# Fitting a nanobody to a mixed surface on dUTP diphosphatase

This site on dUTP diphosphatase posed a chemical problem: a short hydrophobic stretch lay among aspartates, a glutamate and lysines. A binder had to cover nonpolar side chains without stranding the charges beside them. All structures and binding changes described here were predicted by a computational model, not observed.

Target sequence: MKKIDYTLLDGQTYQLEFKGGYGHSVGIDVALAEDVELHYGEFKICSLGFTMKVPDGYKADLRPRSSTFKTWGVIQANHLGLFEPSYSSTQDCWAIPLFRPLDYIALQQLAVGDKSILDDVLVIPKGTRIGQIEIFKAQDEIELNCMSNEEYQKKYPNVRGGFGSTGTK

Starting nanobody: DVQLVESGGGVVQPGGSLRLSCVASGYTDNIRVVGWYRQAPGKEREKVAHIIISGKARYADSAKGRFTISRDESKNTVYLQMNSLRPEDTAAYYCRANEQPRRKSYWGQGTLVTVSS

Predicted structure:
């Protein structure tokens, strides 16, 4: 198993934990380094309070937990964060971009005429496990070769189909 | 669930002061934000101030420098100290508590503030 070095920033005390093994999570939970306040429609890049040296030849993906939207009504704005080995100094604090969209609760209140719901503030406390990271081996070095459409079709003529396609040969 | 009772409203002369209280009872464990809102006759309800569980407060521009929101956790009470009151501060004042993450809000019945000479 690879040893991966990380450090906590700005006086943070929480520890990253990977339990591993059968029946445990495959990701490493990460937590907010400070309280996060979000109004509807607001976006913030929120500190996770650490930096990590992802090994050369590897990458890390940061994604929300499965319950993040159901619990907090926020989404990770960039869908998935990609962290490479070079983003590892004590000035390279890992962060998660959070966005608070209008949700069903807000729309119900607007529908009954309560416009003051738009002034609502969501507070996600420091220490909330808001996302998780996974460490992967990076792709091999590749060279991209752009062909003309005509030459590509000659070389790769077979049609697979997509989007639930079932009808063509 | 959570019940909120406001008090402290009344009639006061311009330049006067009032202190509003909002007492919370019931299952308050997940109340993360408490705010004061007001609604003047013929106007939409607007936020005046809020305080979050850490003690941090935010104010509407109309309230900055004149109003102070504070919390006494031991009494489950949030206060709005209103100083230098003006006739345009005349409104019904409502306390709102936000339960998070469950994302429910609770409102009090309101307390009337009248600023008149």
């Amino acid at each position: 198993m690879k040893k991966i070095d990380y450090t906590l920033l700005d006086g943070q005390t929480y520890q990253l934990e990977f339990k591993g093994g059968y029946g445990h999570s495959v990701g490493i939970d990460v937590a907010l380094a400070e309280d996060v306040e979000l109004h509807y429609g607001e976006f913030k890049i929120c500190s996770l309070g650490f930096t990590m040296k992802v090994p050369d030849g590897y990458k890390a993906d940061l994604r929300p937990r499965s319950s993040t939207f159901k619990t907090w009504g926020v989404i990770q704005a960039n869908h998935l964060g990609l962290f490479e080995p070079s983003y590892s100094s004590t000035q390279d604090c890992w962060a998660i971009p959070l966005f608070r969209p209008l949700d069903y609760i807000a729309l119900q209140q607007l529908a009954v005429g309560d416009k003051s719901i738009l002034d609502d503030v969501l507070v996600i406390p420091k220490g909330t496990r808001i996302g998780q990271i996974e460490i992967f081996k990076a792709q091999d070095e590749i060279e991209l070769n752009c062909m003309s459409n005509e030459e590509y079709q000659k070389k790769y003529p077979n049609v697979r189909g997509g989007f639930g396609s079932t009808g063509t040969k | 669930d959570v019940q909120l009772v406001e008090s402290g409203g009344g009639v006061v002369q311009p330049g006067g002061s009032l202190r509003l209280s909002c007492v919370a009872s019931g299952y308050t464990d997940n109340i993360r934000v408490v705010g004061w809102y007001r609604q003047a006759p013929g106007k939409e309800r607007e936020k005046v101030a809020h305080i979050i569980i850490s003690g941090k407060a935010r104010y509407a521009d109309s309230a900055k420098g004149r109003f102070t929101i504070s919390r006494d956790e031991s009494k489950n009470t949030v206060y709005l100290q209103m100083n230098s009151l003006r006739p345009e501060d005349t409104a019904a004042y409502y306390c709102r508590a936000n339960e998070q993450p469950r994302r429910k809000s609770y409102w009090g019945q309101g307390t009337l503030v009248t600023v008149s000479s």

Both chains are numbered sequentially, without an antibody numbering scheme. Every mutation was in the binder, and each round began from the working design, the best one so far.

## 1. Q100->H + S105->D

In CDR3, Q100 hydrogen-bonded to the backbone of target V121 and V123 and lay against L122, while S105 only grazed target D120. The pair sharply reduced predicted binding, leaving no reliable pose. Histidine may have failed to reproduce the amide's hydrogen bonds, or the new aspartate may have repelled D120.

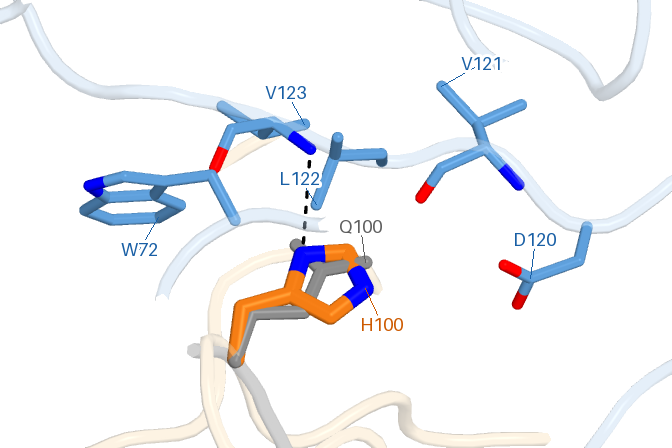
Q100->H beside target V121, L122 and V123, with the old side chain gray, the new one orange and target residues blue. These views use one predicted model apiece and draw its polar contacts as dashes; the description keeps to bonds found in a majority of the models.

## 2. R32->P + P101->S

R32 in CDR1 rested on target P125, and P101 in CDR3 on target T71 and W72. The computed effect was strongly unfavorable, and the binder could not be placed with confidence. Removing one proline and introducing another could have reshaped both loops.

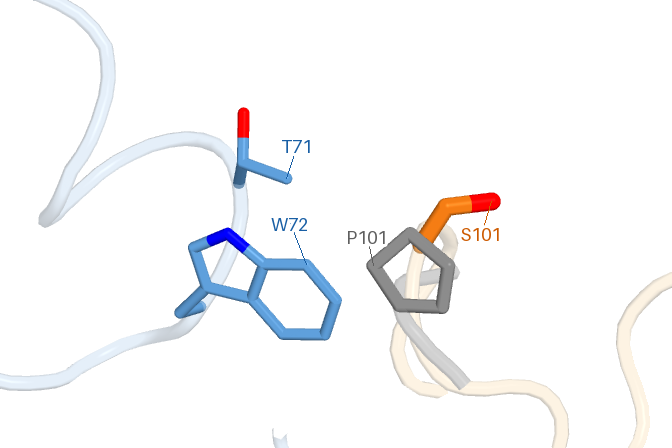
P101->S with target T71 and W72.

## 3. N98->H + P101->F

N98 in CDR3 hydrogen-bonded to target D120, and P101 sat against target T71 and W72. The model placed this variant far below the working design, with no dependable pose. Neither small serine nor bulky phenylalanine had replaced P101 successfully, hinting that its compact, rigid ring mattered, although each came with another mutation.

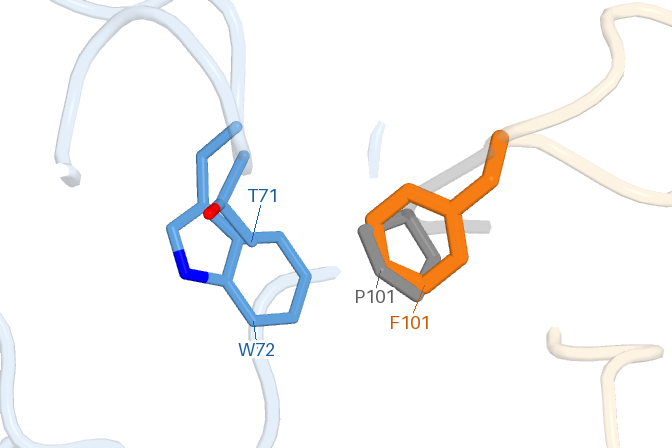
P101->F with target T71 and W72.

## 4. I52->E + R103->G

I52 in CDR2 covered target V123. R103 in CDR3 formed a salt bridge with target D103 and touched target I105. The changes were predicted to be highly detrimental, and no convincing complex emerged. Glutamate plausibly suited neither the valine nor the acids nearby, while glycine removed the arginine side chain altogether.

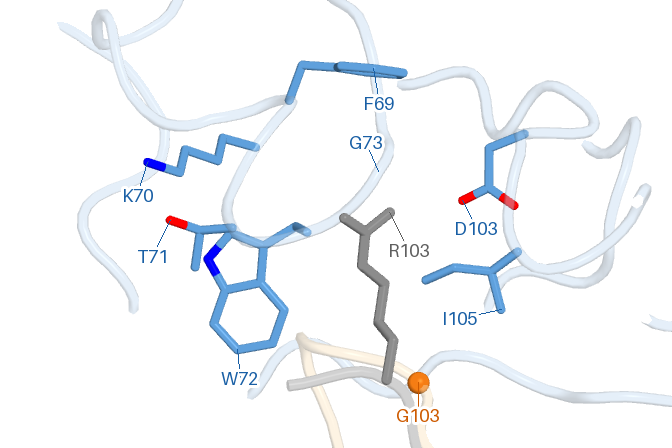
R103->G laid onto the earlier design's pose, with target K70, D103 and I105.

## 5. I53->Y + R102->E

Neither I53 in CDR2 nor R102 in CDR3 touched the target steadily. Predicted affinity improved, and both mutations entered the working design.

Y53 hydrogen-bonded to target D35 and packed against D35, V123 and P125. Binder H50 and S54 gained hydrogen bonds to target E37 and D35, respectively. Tyrosine probably suited this boundary because it combines a nonpolar ring with a polar hydroxyl. E102 made no steady contact, but an indirect contribution could not be excluded.

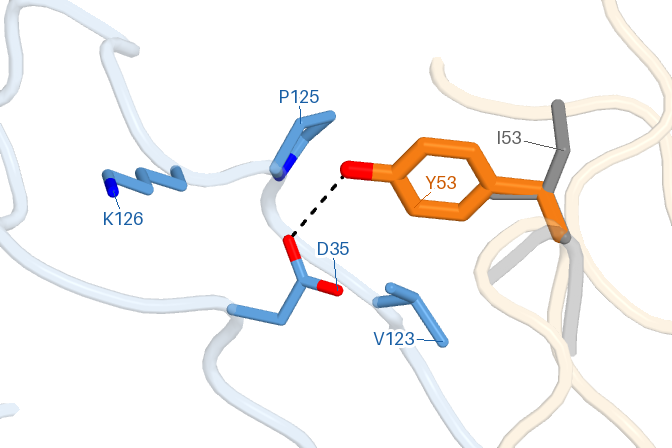
I53->Y with target D35, V123 and P125.

## 6. Y53->R + R96->I

Y53 spanned target D35, V123 and P125, while R96 in CDR3 formed a salt bridge with target D120. In this binder, the mutations weakened predicted binding.

Neither replacement held a steady contact. Framework Y37 gained packing against target D119, but binder R103 now lay near the like-charged target R100. The lost contacts probably explained the decline: a neighboring aspartate was not enough to engage an arginine at position 53.

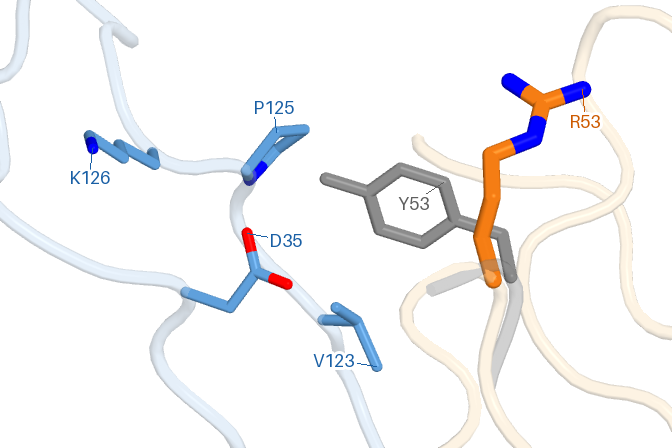
Y53->R with target D35, V123 and P125.

## 7. I52->R + R103->G

I52 now lay against target E37 and V123. R103 reached target D103 and I105 and hydrogen-bonded to the backbone of F69 and K70. The prediction was very unfavorable, with no trustworthy pose. Both charges had now fared badly at position 52, but each was paired with R103->G, which alone might have explained both results.

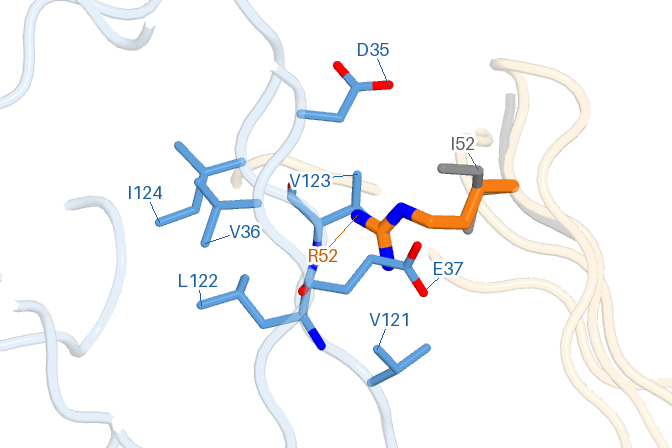
I52->R laid onto the earlier design's pose, with target D35, E37 and V123.

## 8. N98->D + Q100->Y

These two CDR3 amides hydrogen-bonded to the target, N98 to D120 and Q100 to the backbone of V121 and V123. Modelled binding fell far below that of the working design, and the pose became uncertain. Aspartate would have put a negative charge beside D120, and tyrosine probably could not imitate glutamine's paired donor and acceptor.

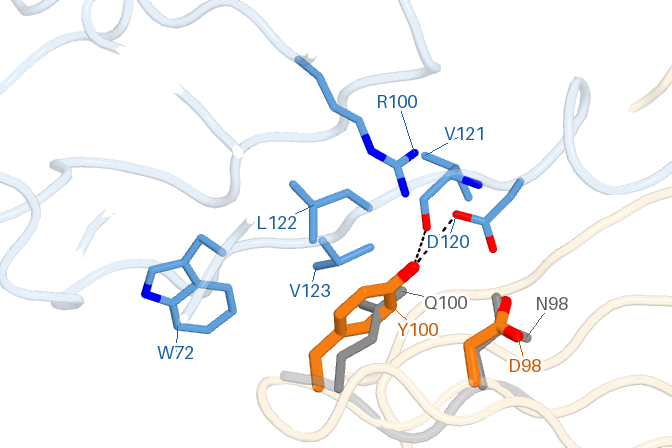
N98->D + Q100->Y with target D120, V121, L122 and V123.

## 9. K56->T + E99->R

K56 in CDR2 formed a salt bridge with target E37, whereas E99 in CDR3 had no steady partner. The pair was predicted to be beneficial and was carried forward.

T56 only brushed E37 and R99 made no steady contact, so the contacts did not explain the gain. The lysine's salt bridge was evidently dispensable here, perhaps because binder H50 and R58 also engaged E37.

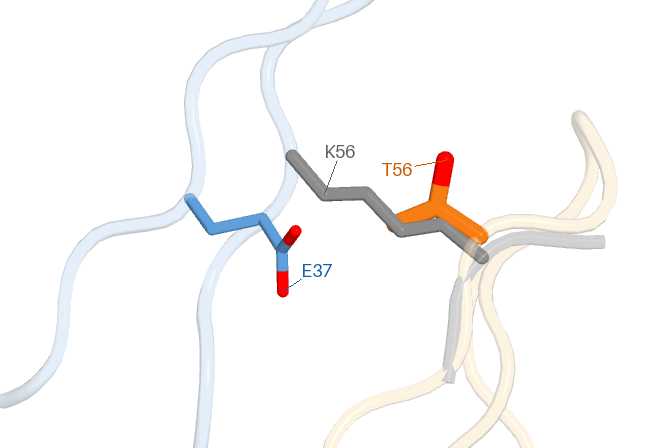
K56->T with target E37.

## 10. V33->Y + Y53->L

V33 in CDR1 nestled against target V121 and V123, and Y53 covered target D35, V123 and P125. Predicted affinity diminished relative to the working design.

Y33 lay against target D119, D120 and V121, while L53 lost steady contact. Binder R32 and Y37 gained hydrogen bonds to the target, but K47 lost those to target D119 and H50 lost its bond to target E37. The larger ring at 33 may have shifted the binder, and leucine lacked a hydroxyl for D35.

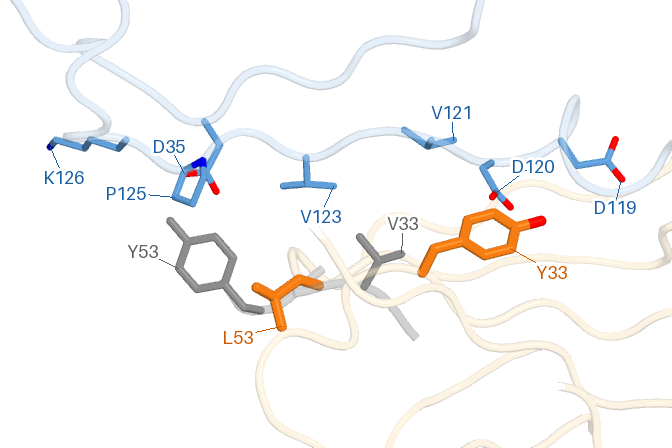
V33->Y + Y53->L with target D35, D119, D120, V121 and V123.

## 11. R32->Y + Y53->T

Both R32 and Y53 touched target P125, with Y53 also reaching D35 and V123. These mutations reduced predicted binding.

Y32 packed against target V123 and P125, but T53 made no steady contact. Binder Q100 lost its hydrogen bonds to the target backbone, and P101 left target W72. Threonine offered a hydroxyl but probably lacked the reach, and the new ring at 32 may have disturbed CDR3.

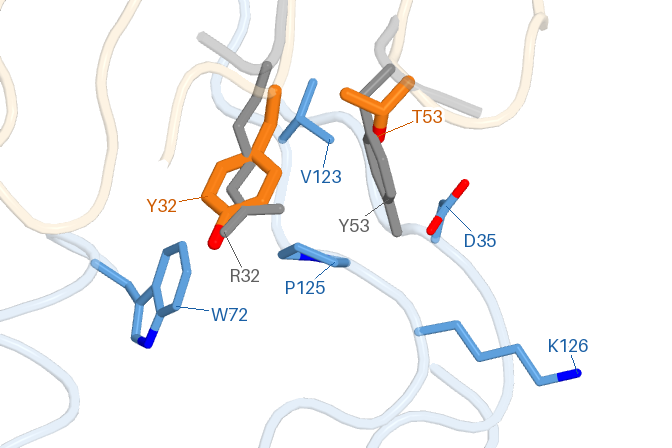
R32->Y + Y53->T with target D35, W72, V123 and P125.

## 12. R32->V + H50->W

R32 rested on target P125, while H50 in CDR2 hydrogen-bonded to target E37 and touched V121. The computed effect was markedly unfavorable.

V32 barely reached target V123. W50 packed against target H39 and V121 but no longer bonded to E37. Although binder W107 gained contact with target S116, K47 lost a hydrogen bond to target D119, and I52 and S54 parted from target D35. The bulky indole may have pushed CDR2 out of place.

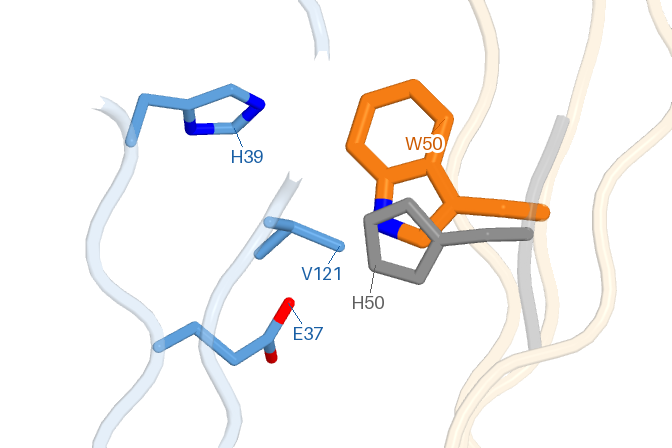
H50->W with target E37, H39 and V121.

## 13. I52->F + Q100->F

I52 fitted against target D35, E37 and V123, and Q100 hydrogen-bonded to the backbone flanking target L122. The model ranked the variant well beneath the working design and found no credible pose. Phenylalanine may have crowded position 52, and its side chain could make no such hydrogen bonds at 100. Every ring tried in place of Q100 had accompanied a large predicted loss, though never as a lone mutation.

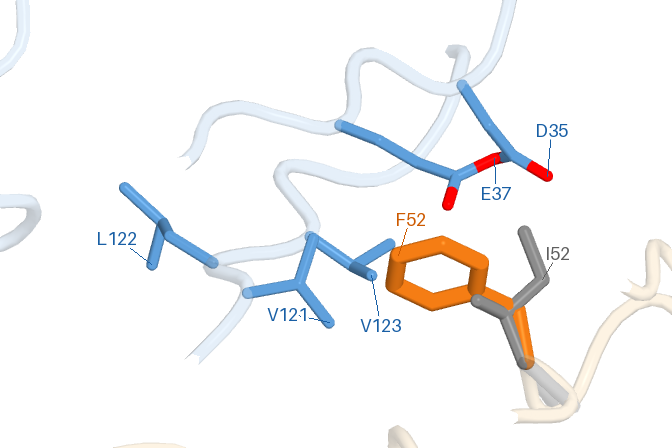
I52->F laid onto the earlier design's pose, with target D35, E37 and V123.

## 14. S54->V + R103->L

S54 in CDR2 hydrogen-bonded to target D35, and R103 formed a salt bridge with target D103. The variant was predicted to bind far less well and had no reliable placement. Both mutations exchanged a hydrogen-bond donor for a hydrocarbon, probably leaving polar target groups without partners.

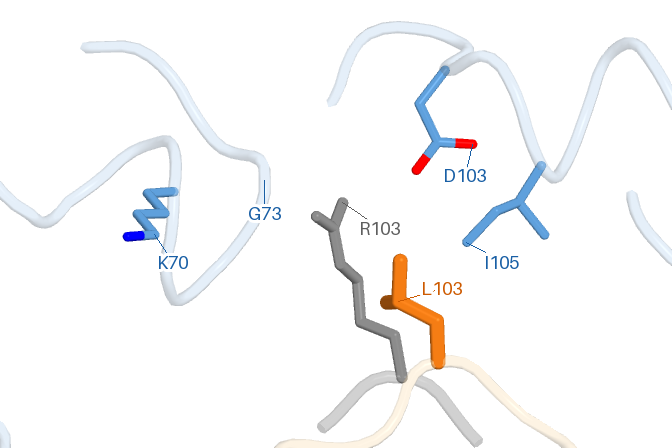
R103->L laid onto the earlier design's pose, with target K70, D103 and I105.

## 15. R32->L + K104->L

R32 lay on target P125, while K104 in CDR3 made no steady contact. Predicted affinity rose, and both leucines joined the working design.

L32 kept the contact with P125, and L104 had no steady partner. Binder R103 traded its salt bridge with target D103 for a hydrogen bond to the backbone of target K70. Leucine may have covered P125 with more reach than valine or proline and less bulk than tyrosine, but neither mutation was tested alone.

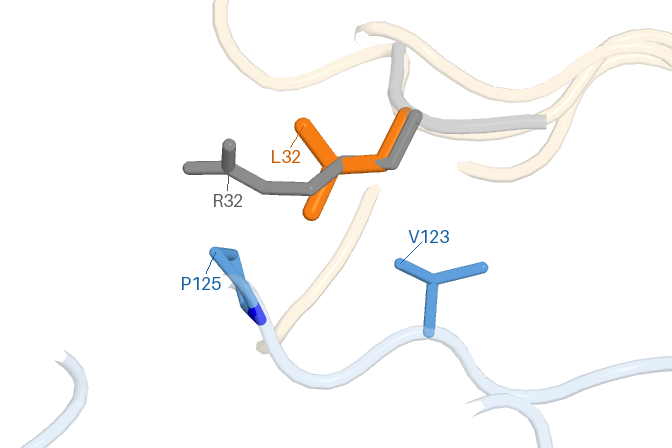
R32->L with target V123 and P125.

## 16. R96->G + R103->E

R96 packed against target D120 and formed a salt bridge with it, while R103 hydrogen-bonded to the backbone of target K70. Predicted binding dropped steeply, and the model could not settle on a pose. Glycine removed a partner for D120, and glutamate could not donate a hydrogen bond and may have repelled target D103.

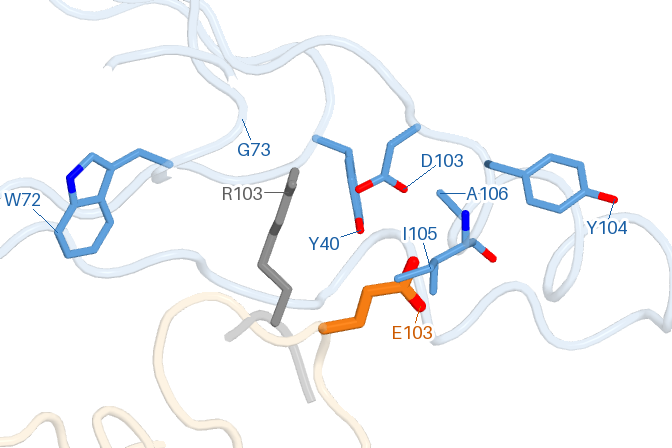
R103->E laid onto the earlier design's pose, with target W72, D103 and I105.

## The resulting design

The best design came from round 15 and carried R32->L + I53->Y + K56->T + E99->R + R102->E + K104->L. It was predicted to bind far better than the start, with a confidently modelled interface.

Final nanobody: DVQLVESGGGVVQPGGSLRLSCVASGYTDNILVVGWYRQAPGKEREKVAHIIYSGTARYADSAKGRFTISRDESKNTVYLQMNSLRPEDTAAYYCRANRQPERLSYWGQGTLVTVSS

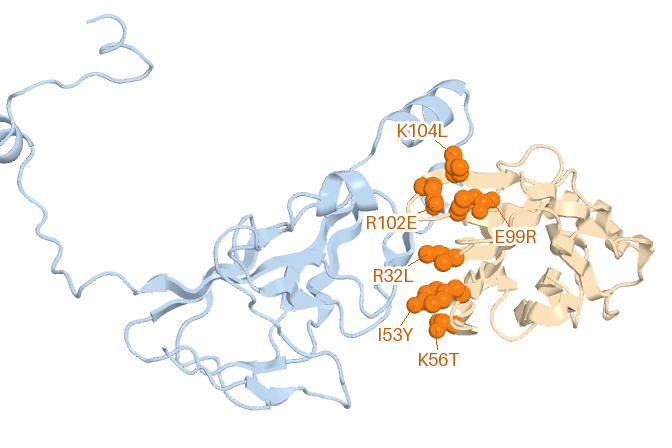
The whole final complex, with the target pale blue, the binder pale orange and side chains that differ from the start as orange spheres.

## What this target wants from a binder

Because mutations came in pairs, these preferences are inferences. The predictions favored modest aliphatic side chains at binder positions 32, 33 and 52 over target V121, V123 and P125, with P101 against target T71 and W72. Tyrosine at 53 bridged the nonpolar patch and target D35, which arginine, leucine and threonine did not.

Around this patch, the predictions favored hydrogen-bond donors: binder S54 for target D35, H50 and R58 for E37, R96 and N98 for D120, and Q100 for the exposed strand backbone. Arginine remained preferred at binder position 103, even without its salt bridge. Framework E44, R45 and K47 engaged target K115, D114 and D119, respectively, though none was varied.

The predictions argued against larger rings at binder positions 33, 50, 52 and 100, acids facing the target's acids, and removal of the arginines at 96 and 103. They favored keeping those contacts while allowing change at 56 and at the noncontacting positions 99, 102 and 104.